Mutating a minibinder against an AraC-type DNA-binding protein

The target is an AraC-type DNA-binding protein from Balneolaceae, possibly a single domain of it.

Target sequence: MSAESLHISESVERLNANLRQVAQVVEWADLMGYQNPKKFSRRFLRHYAVRPCRMLVSVRLQSIYKLLKAGQYSNFEIARRHSLPDEKALNKFVNYHLGCCPSKLEAMNEDRFEEKMEKFGSKIR

Starting binder sequence: MREFRGWSAEELRELIERFRRRAARLMRRRMRSSDREERGRVEFRAMSAILKVLKARQALRQLERQ

Here is the predicted structure of the unmutated complex.
Amino acid sequence: MSAESLHISESVERLNANLRQVAQVVEWADLMGYQNPKKFSRRFLRHYAVRPCRMLVSVRLQSIYKLLKAGQYSNFEIARRHSLPDEKALNKFVNYHLGCCPSKLEAMNEDRFEEKMEKFGSKIR
Amino acid sequence: MREFRGWSAEELRELIERFRRRAARLMRRRMRSSDREERGRVEFRAMSAILKVLKARQALRQLERQ
Repeated sequence: MSAESLHISESVERLNANLRQVAQVVEWADLMGYQNPKKFSRRFLRHYAVRPCRMLVSVRLQSIYKLLKAGQYSNFEIARRHSLPDEKALNKFVNYHLGCCPSKLEAMNEDRFEEKMEKFGSKIR
Repeated sequence: MREFRGWSAEELRELIERFRRRAARLMRRRMRSSDREERGRVEFRAMSAILKVLKARQALRQLERQ
């Protein structure tokens, strides 16, 4: 038994609870107690059949969307809550992955947002 | 507010099963596809289904602890 590493099935829940500190797969692997990020990635892929870098981006974007819809925090605070240094970094992150700015993302209803998430990486919109 | 506020355990179990089957179908489709763009889109759809399952299971666990 790997006494210090957590079971891979807990990985997404742990990520959601630590988005201030985790923005990269290596950081996620460290969070889960894996000294070797490649071992983390292999176990994650075996368990979920999805690359961990893709899941990481999805979780971060979903969290950002929820906070934008809630309207409780400034974009700067939302950035900080997701390991992004400022609003400019938040804008770049959202635009790079979804092809839109945070304001447009905030205006989307859940159905529209989930459609975008399912088409992750599409730059043609 | 939480996505599953007010849901019953039966509703959560039904949703979990639906999205688990959806994820399995999408993973099989990805394995058969040779088109890089299609594989990427199908991967995201499978991932979205997996995330729905995980969130619903979390909500179900919280209900069953009460």

All structures here are computed, and whether binding goes up or down is a prediction that no measurement has checked.

Step 1. R2N+M27A is predicted to stabilize the complex. Binder position 2 sits in a loop and has no lasting contact with the target as either arginine or asparagine. In the binder's first helix, M27 rests against target A49, while the much shorter alanine only grazes it. The contacts do not explain the gain, and neither mutation can be credited alone. Both go into the working design.

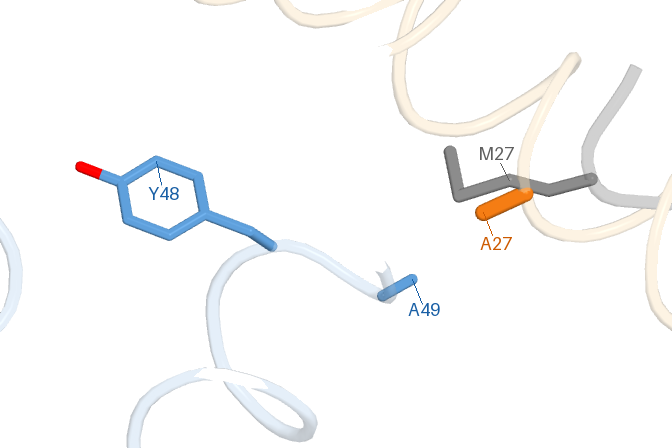
M27A beside target Y48 and A49, with the old side chain in gray, the new one in orange and the target's residues in blue. These views use one predicted model apiece and draw its polar contacts as dashes; the discussion ignores those that don't recur across predictions.

Step 2. With M47A+L51E, predicted binding is reduced. Both positions are in the binder's second helix, where M47 lies against target V50, R54, M55 and S58, and L51 lightly brushes target V12, V59 and Q62. The mutant cannot be placed reliably on the target, so there are no new contacts to read. Alanine probably leaves a gap, and glutamate brings a charge close to nonpolar valines, but either could be responsible. The pair is dropped.

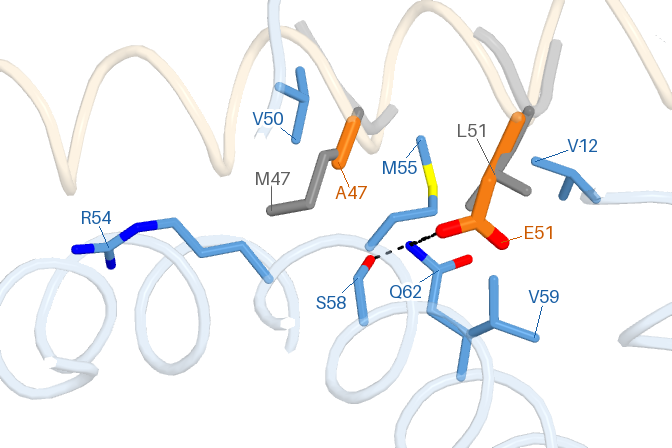
M47A+L51E with target V12, V50, R54, M55, S58, V59 and Q62.

Step 3. A23R+F44Y improves predicted binding. In the binder's first helix, A23 makes no lasting contact, whereas arginine is long enough to lie against target Y48 and hydrogen bond to its backbone. In the second helix, Y44 keeps the contacts that phenylalanine had with target M117 and E118 and adds a hydrogen bond to target E114. Tyrosine seems suited to this partly polar patch because it retains the ring and supplies a hydroxyl. Either mutation could account for the gain, and both are kept.

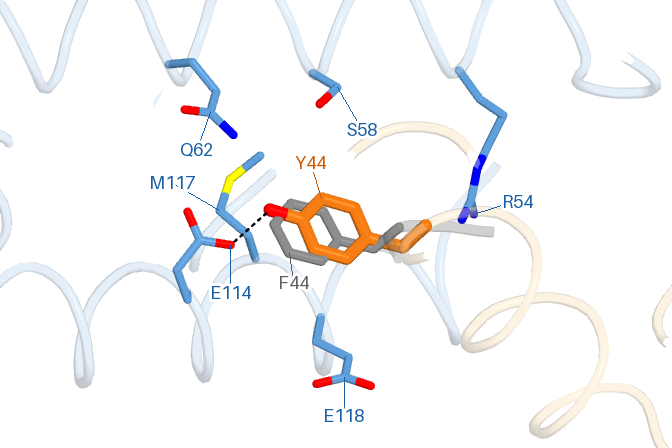
F44Y with target R54, S58, Q62, E114, M117 and E118.

Step 4. V42L gives a complex that is predicted to be more stable. Neither valine nor leucine at this position in the binder's second helix touches the target consistently. The differences appear nearby: binder Y44 gains a hydrogen bond to target Q62 and settles against target E114, while binder L51 loses contact with target M55. Leucine generally favors helices more than valine does, so it may help by steadying the helix that carries Y44. The working design takes L42.

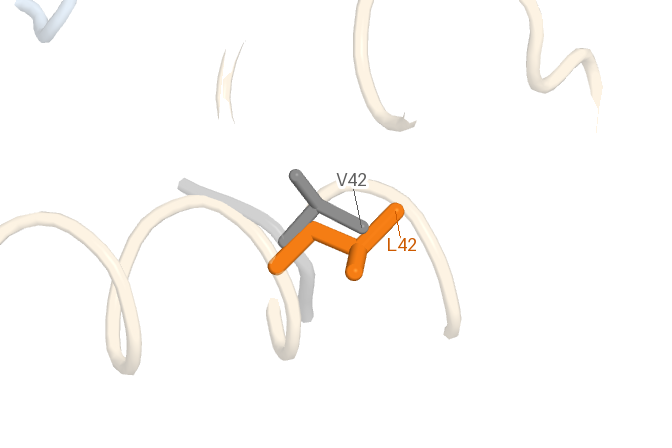
V42L, with no target residue near enough to be drawn.

Step 5. M47N is predicted to destabilize the complex. Of the target residues that the binder's methionine covers, V50, R54, M55 and S58, asparagine touches only M55. Binder L51 regains its contact with target M55, which evidently does not compensate. A short, polar amide is probably a poor filler for a site lined by valine, methionine and the hydrocarbon stretch of an arginine. The binder keeps M47.

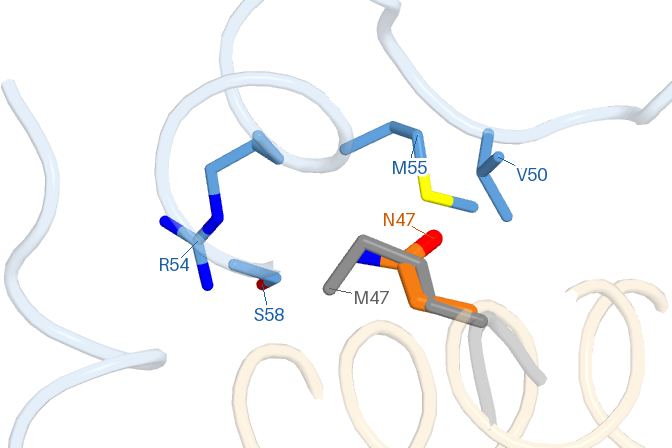
M47N with target V50, R54, M55 and S58.

Step 6. For R45Y+I50H, predicted binding falls sharply. In the working design's second helix, R45 lies against target E118 and forms a salt bridge with it, and I50 sits against target Y48 and M55. The model finds no dependable binding arrangement for the mutant. Tyrosine cannot supply the positive charge, and histidine puts a polar ring on a largely hydrophobic surface, so both are plausible causes. Neither is adopted.

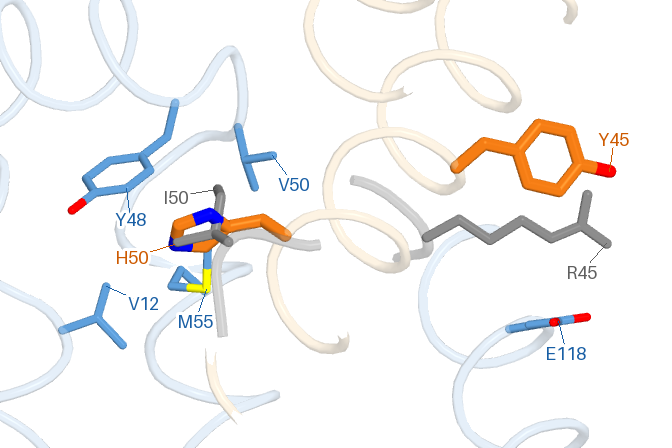
R45Y+I50H with target V12, Y48, V50, M55 and E118.

Step 7. R30I reduces predicted binding. R30, in the binder's first helix, is close to the like charge of target R51, and isoleucine removes that pairing while making only faint contact with target A49. Elsewhere, the hydrogen bond from binder R23 shifts from the backbone of target Y48 to that of target H47. Binder E43 loses its hydrogen bond to the backbone of target R51, and binder Y44 loses its bond to target Q62. These losses may outweigh any relief of repulsion, and R30 stays.

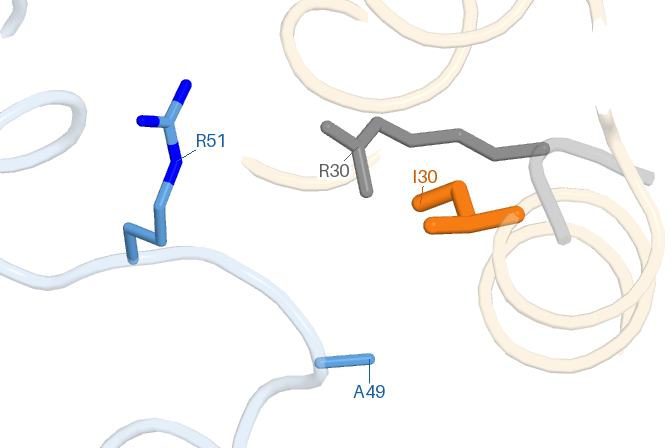
R30I with target A49 and R51.

Step 8. Predicted binding goes down with R23K. The binder's arginine hydrogen bonds to the backbone of target Y48, but lysine only skims target H47 and Y48. Binder R30 picks up a hydrogen bond to the backbone of target A49 and binder L51 touches target M55, without making up the difference. Since the charge is the same, what matters is probably arginine's extra reach and its broad, hydrogen-bonding guanidinium group. The working design retains R23.

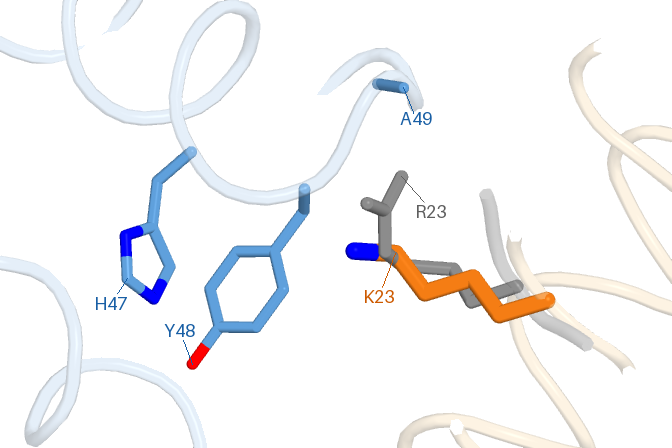
R23K with target H47, Y48 and A49.

Step 9. R36W leaves predicted binding essentially unchanged. Near the start of the binder's second helix, R36 makes glancing contact with target S122 and K123, and tryptophan lies more fully against target S122 and R125. This is the edge of the interface, near the end of the target chain, where added contact may be worth little. The mutation is not carried forward.

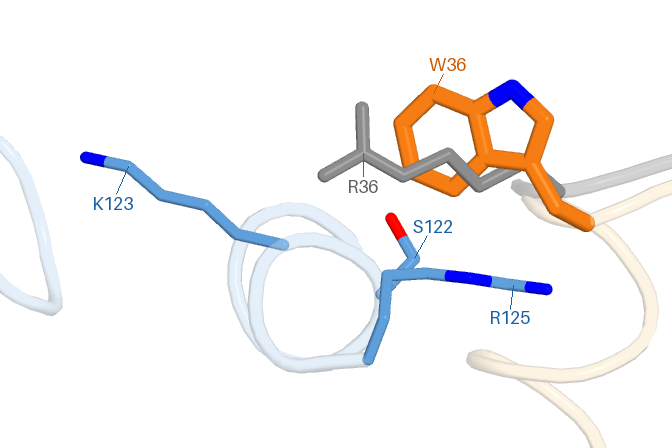
R36W with target S122, K123 and R125.

Step 10. G40N+M47Y is predicted to destabilize the complex greatly. The backbone of G40, in the binder's second helix, hydrogen bonds to target R54. Asparagine loses that bond and only grazes target R54, E118, G121 and S122. At binder position 47, tyrosine trades methionine's broad contact for a light touch on target V50 and M55. Both replacements are larger yet engage less, which suggests that they hold the helix away from the target, though their effects cannot be separated. Both are discarded.

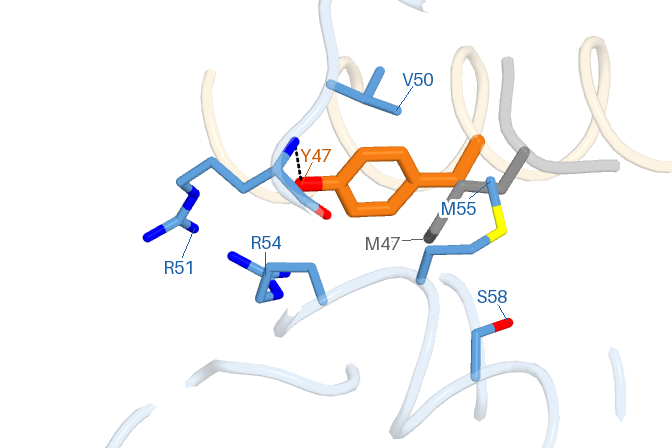
M47Y with target V50, R51, R54, M55 and S58.

Step 11. M31N is predicted to make the complex more stable. This position in the binder's first helix has no persistent contact with the target before or after. However, its neighbor R30 now hydrogen bonds to the backbone of target A49 and is no longer close to the positive charge of target R51. Binder R36 also gains a hydrogen bond to the backbone of target S122. The benefit looks indirect, perhaps from a small rearrangement that positions R30 better. N31 joins the working design.

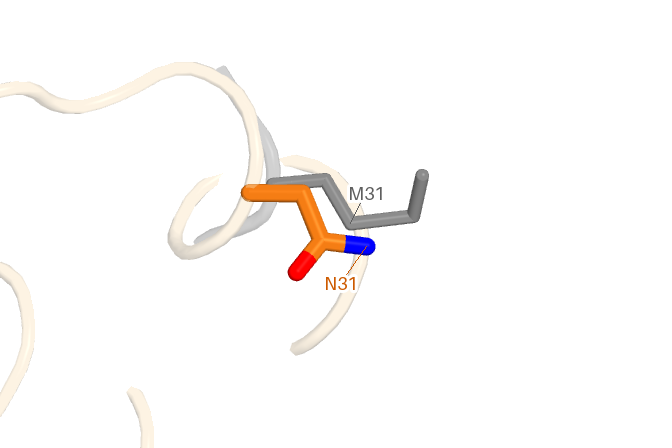
M31N, which has no target residue close enough to show.

Step 12. R30Y+R45H brings a large drop in predicted binding. At binder position 30, tyrosine leans against target A49 but lacks arginine's hydrogen bond to that backbone. At binder position 45, histidine hydrogen bonds to target E118 in place of the salt bridge, and being mostly uncharged at neutral pH it is likely a weaker partner. Binder E37 also loses contact with target S122, as does binder Y44 with target E114. Either mutation may contribute, and both arginines remain.

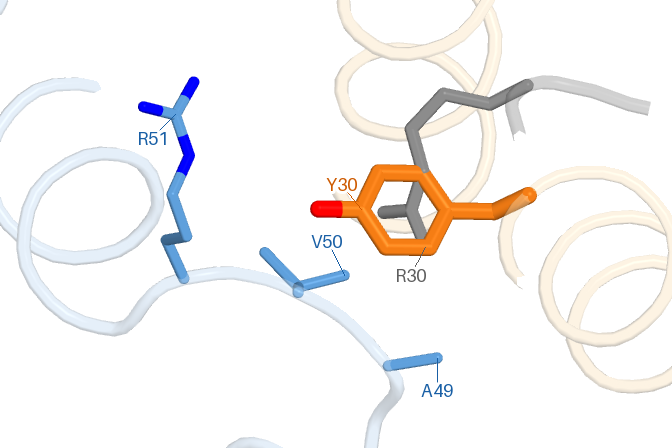
R30Y with target A49, V50 and R51.

Step 13. Predicted binding is much reduced by R41Q+I50T. In the binder's second helix, R41 only brushes target E118, and glutamine brushes target S122 instead. Binder I50 covers target Y48, V50 and M55, while the smaller, more polar threonine no longer reaches V50. Binder R23, R30 and R36 also lose their hydrogen bonds to the backbone of target Y48, A49 and S122, respectively. Poorer hydrophobic packing could be loosening the interface, but so could the removal of a positive charge near target E118. The working design stays as it is.

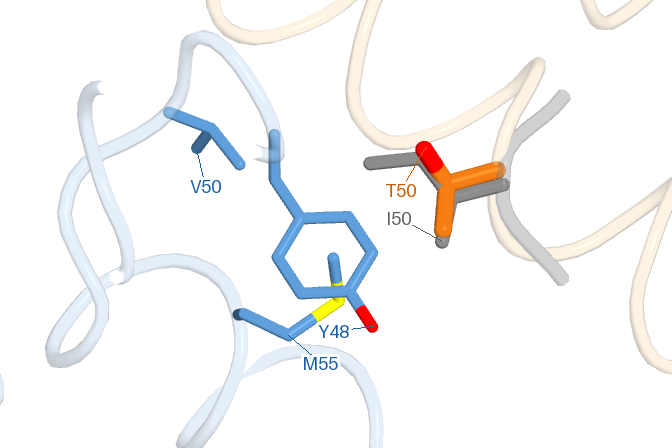
I50T with target Y48, V50 and M55.

Step 14. R30F is predicted to destabilize the complex by a wide margin. Phenylalanine cannot replace the hydrogen bond from the binder's arginine to the backbone of target A49, and it finds no lasting contact of its own. Binder R23 loses its packing against target Y48, and binder R36 and E37 lose their contacts with target S122. A backbone hydrogen bond from binder G40 to target R54 and closer contact between binder R45 and target E118 do not offset this. Position 30 appears to need a long polar side chain more than hydrophobic bulk, and R30 is kept.

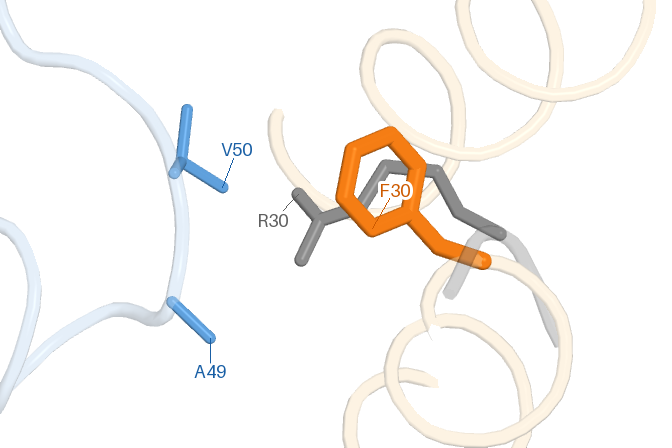
R30F with target A49 and V50.

Step 15. With M47I, predicted binding improves. The binder's isoleucine keeps methionine's contacts with target V50, R54 and M55 but gives up target S58, which binder Y44 now touches. Binder R45 closes in on target E118, and binder L51 on target V59. Some outlying contacts go: the packing of binder R23 against target Y48 and of binder L54 against target E13, and the bond from binder R36 to target S122. Isoleucine is nonpolar, unlike asparagine, and intermediate in size between alanine and tyrosine, so it may fill the site while letting its neighbors seat better. I47 is carried forward.

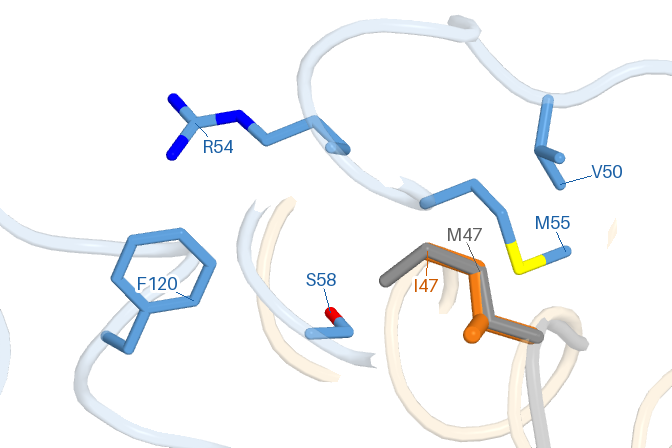
M47I with target V50, R54, M55, S58 and F120.

Step 16. R30F, now in the binder that carries I47, reduces predicted binding. Once again the hydrogen bond to the backbone of target A49 disappears, and the ring makes no consistent contact in return. The penalty is smaller than in step 14 and comes without the other contact changes, which supports the idea that the arginine's own bond is useful. The mutation is set aside.

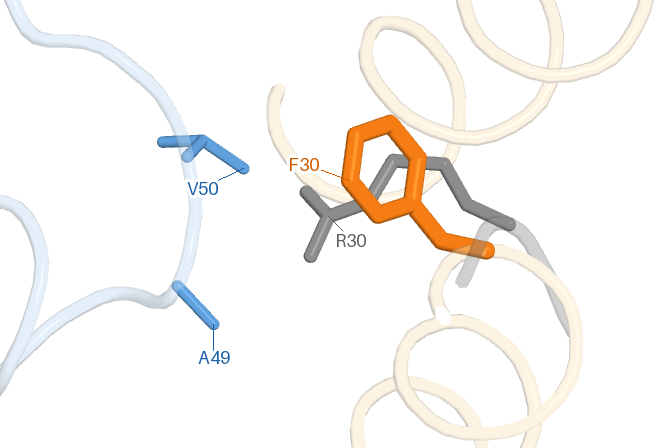
R30F in the I47 binder, with target A49 and V50.

Step 17. Y44E is predicted to make the complex less stable. The binder's tyrosine lies against target S58, E114, M117 and E118 and hydrogen bonds to target Q62 and E114. Glutamate still touches target M117 and E118 and gains a hydrogen bond to target S58, but loses the bonds to Q62 and E114. It offers less nonpolar surface than the ring, and its negative charge is probably unwelcome beside the target's glutamates. Y44 stays.

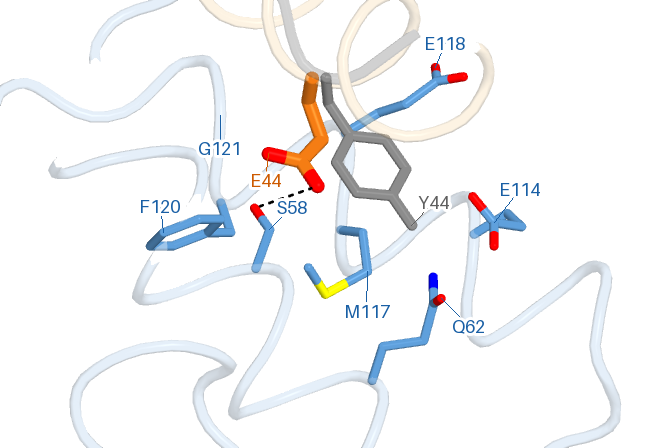
Y44E with target S58, Q62, E114, M117, E118, F120 and G121.

The best design overall is the one from step 15, carrying R2N+A23R+M27A+M31N+V42L+F44Y+M47I. Its predicted binding is far better than that of the starting binder, and its interface is modelled with confidence.

Final binder sequence: MNEFRGWSAEELRELIERFRRRRARLARRRNRSSDREERGRLEYRAISAILKVLKARQALRQLERQ

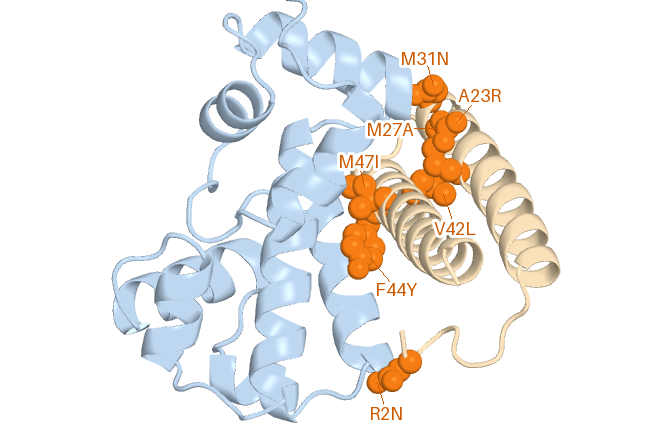
The whole final complex, with the target in pale blue, the binder in pale orange and the side chains that differ from the start as orange spheres.

For this target, the predictions favor a binder helix that lays medium-sized hydrophobic side chains across the middle of the site. Binder I47 covers target V50, R54 and M55, binder I50 covers target Y48, V50 and M55, and binder L51 meets target M55 and V59. Next to them, binder position 44 does best with tyrosine, whose ring lies against target M117 and E118 while its hydroxyl reaches target Q62 and E114.

Around that core, the predictions favor arginine at binder positions 23 and 30, hydrogen bonding to the backbone of target Y48 and A49. The final model also has salt bridges from binder R45 to target E118, binder E43 to target R51 and binder R61 to target E13, although no step tests these individually. Positions away from the target deserve attention too, since binder L42 and N31 each improve predicted binding without direct contact.

The predictions argue against asparagine at binder position 47, glutamate at 44, lysine at 23 and hydrophobic replacements at 30, and tryptophan at 36 offers no clear gain. Polar residues at binder positions 50 and 51, alanine or tyrosine at 47, and the loss of G40, R41 or R45 also look unfavorable, though that evidence comes only from paired mutations.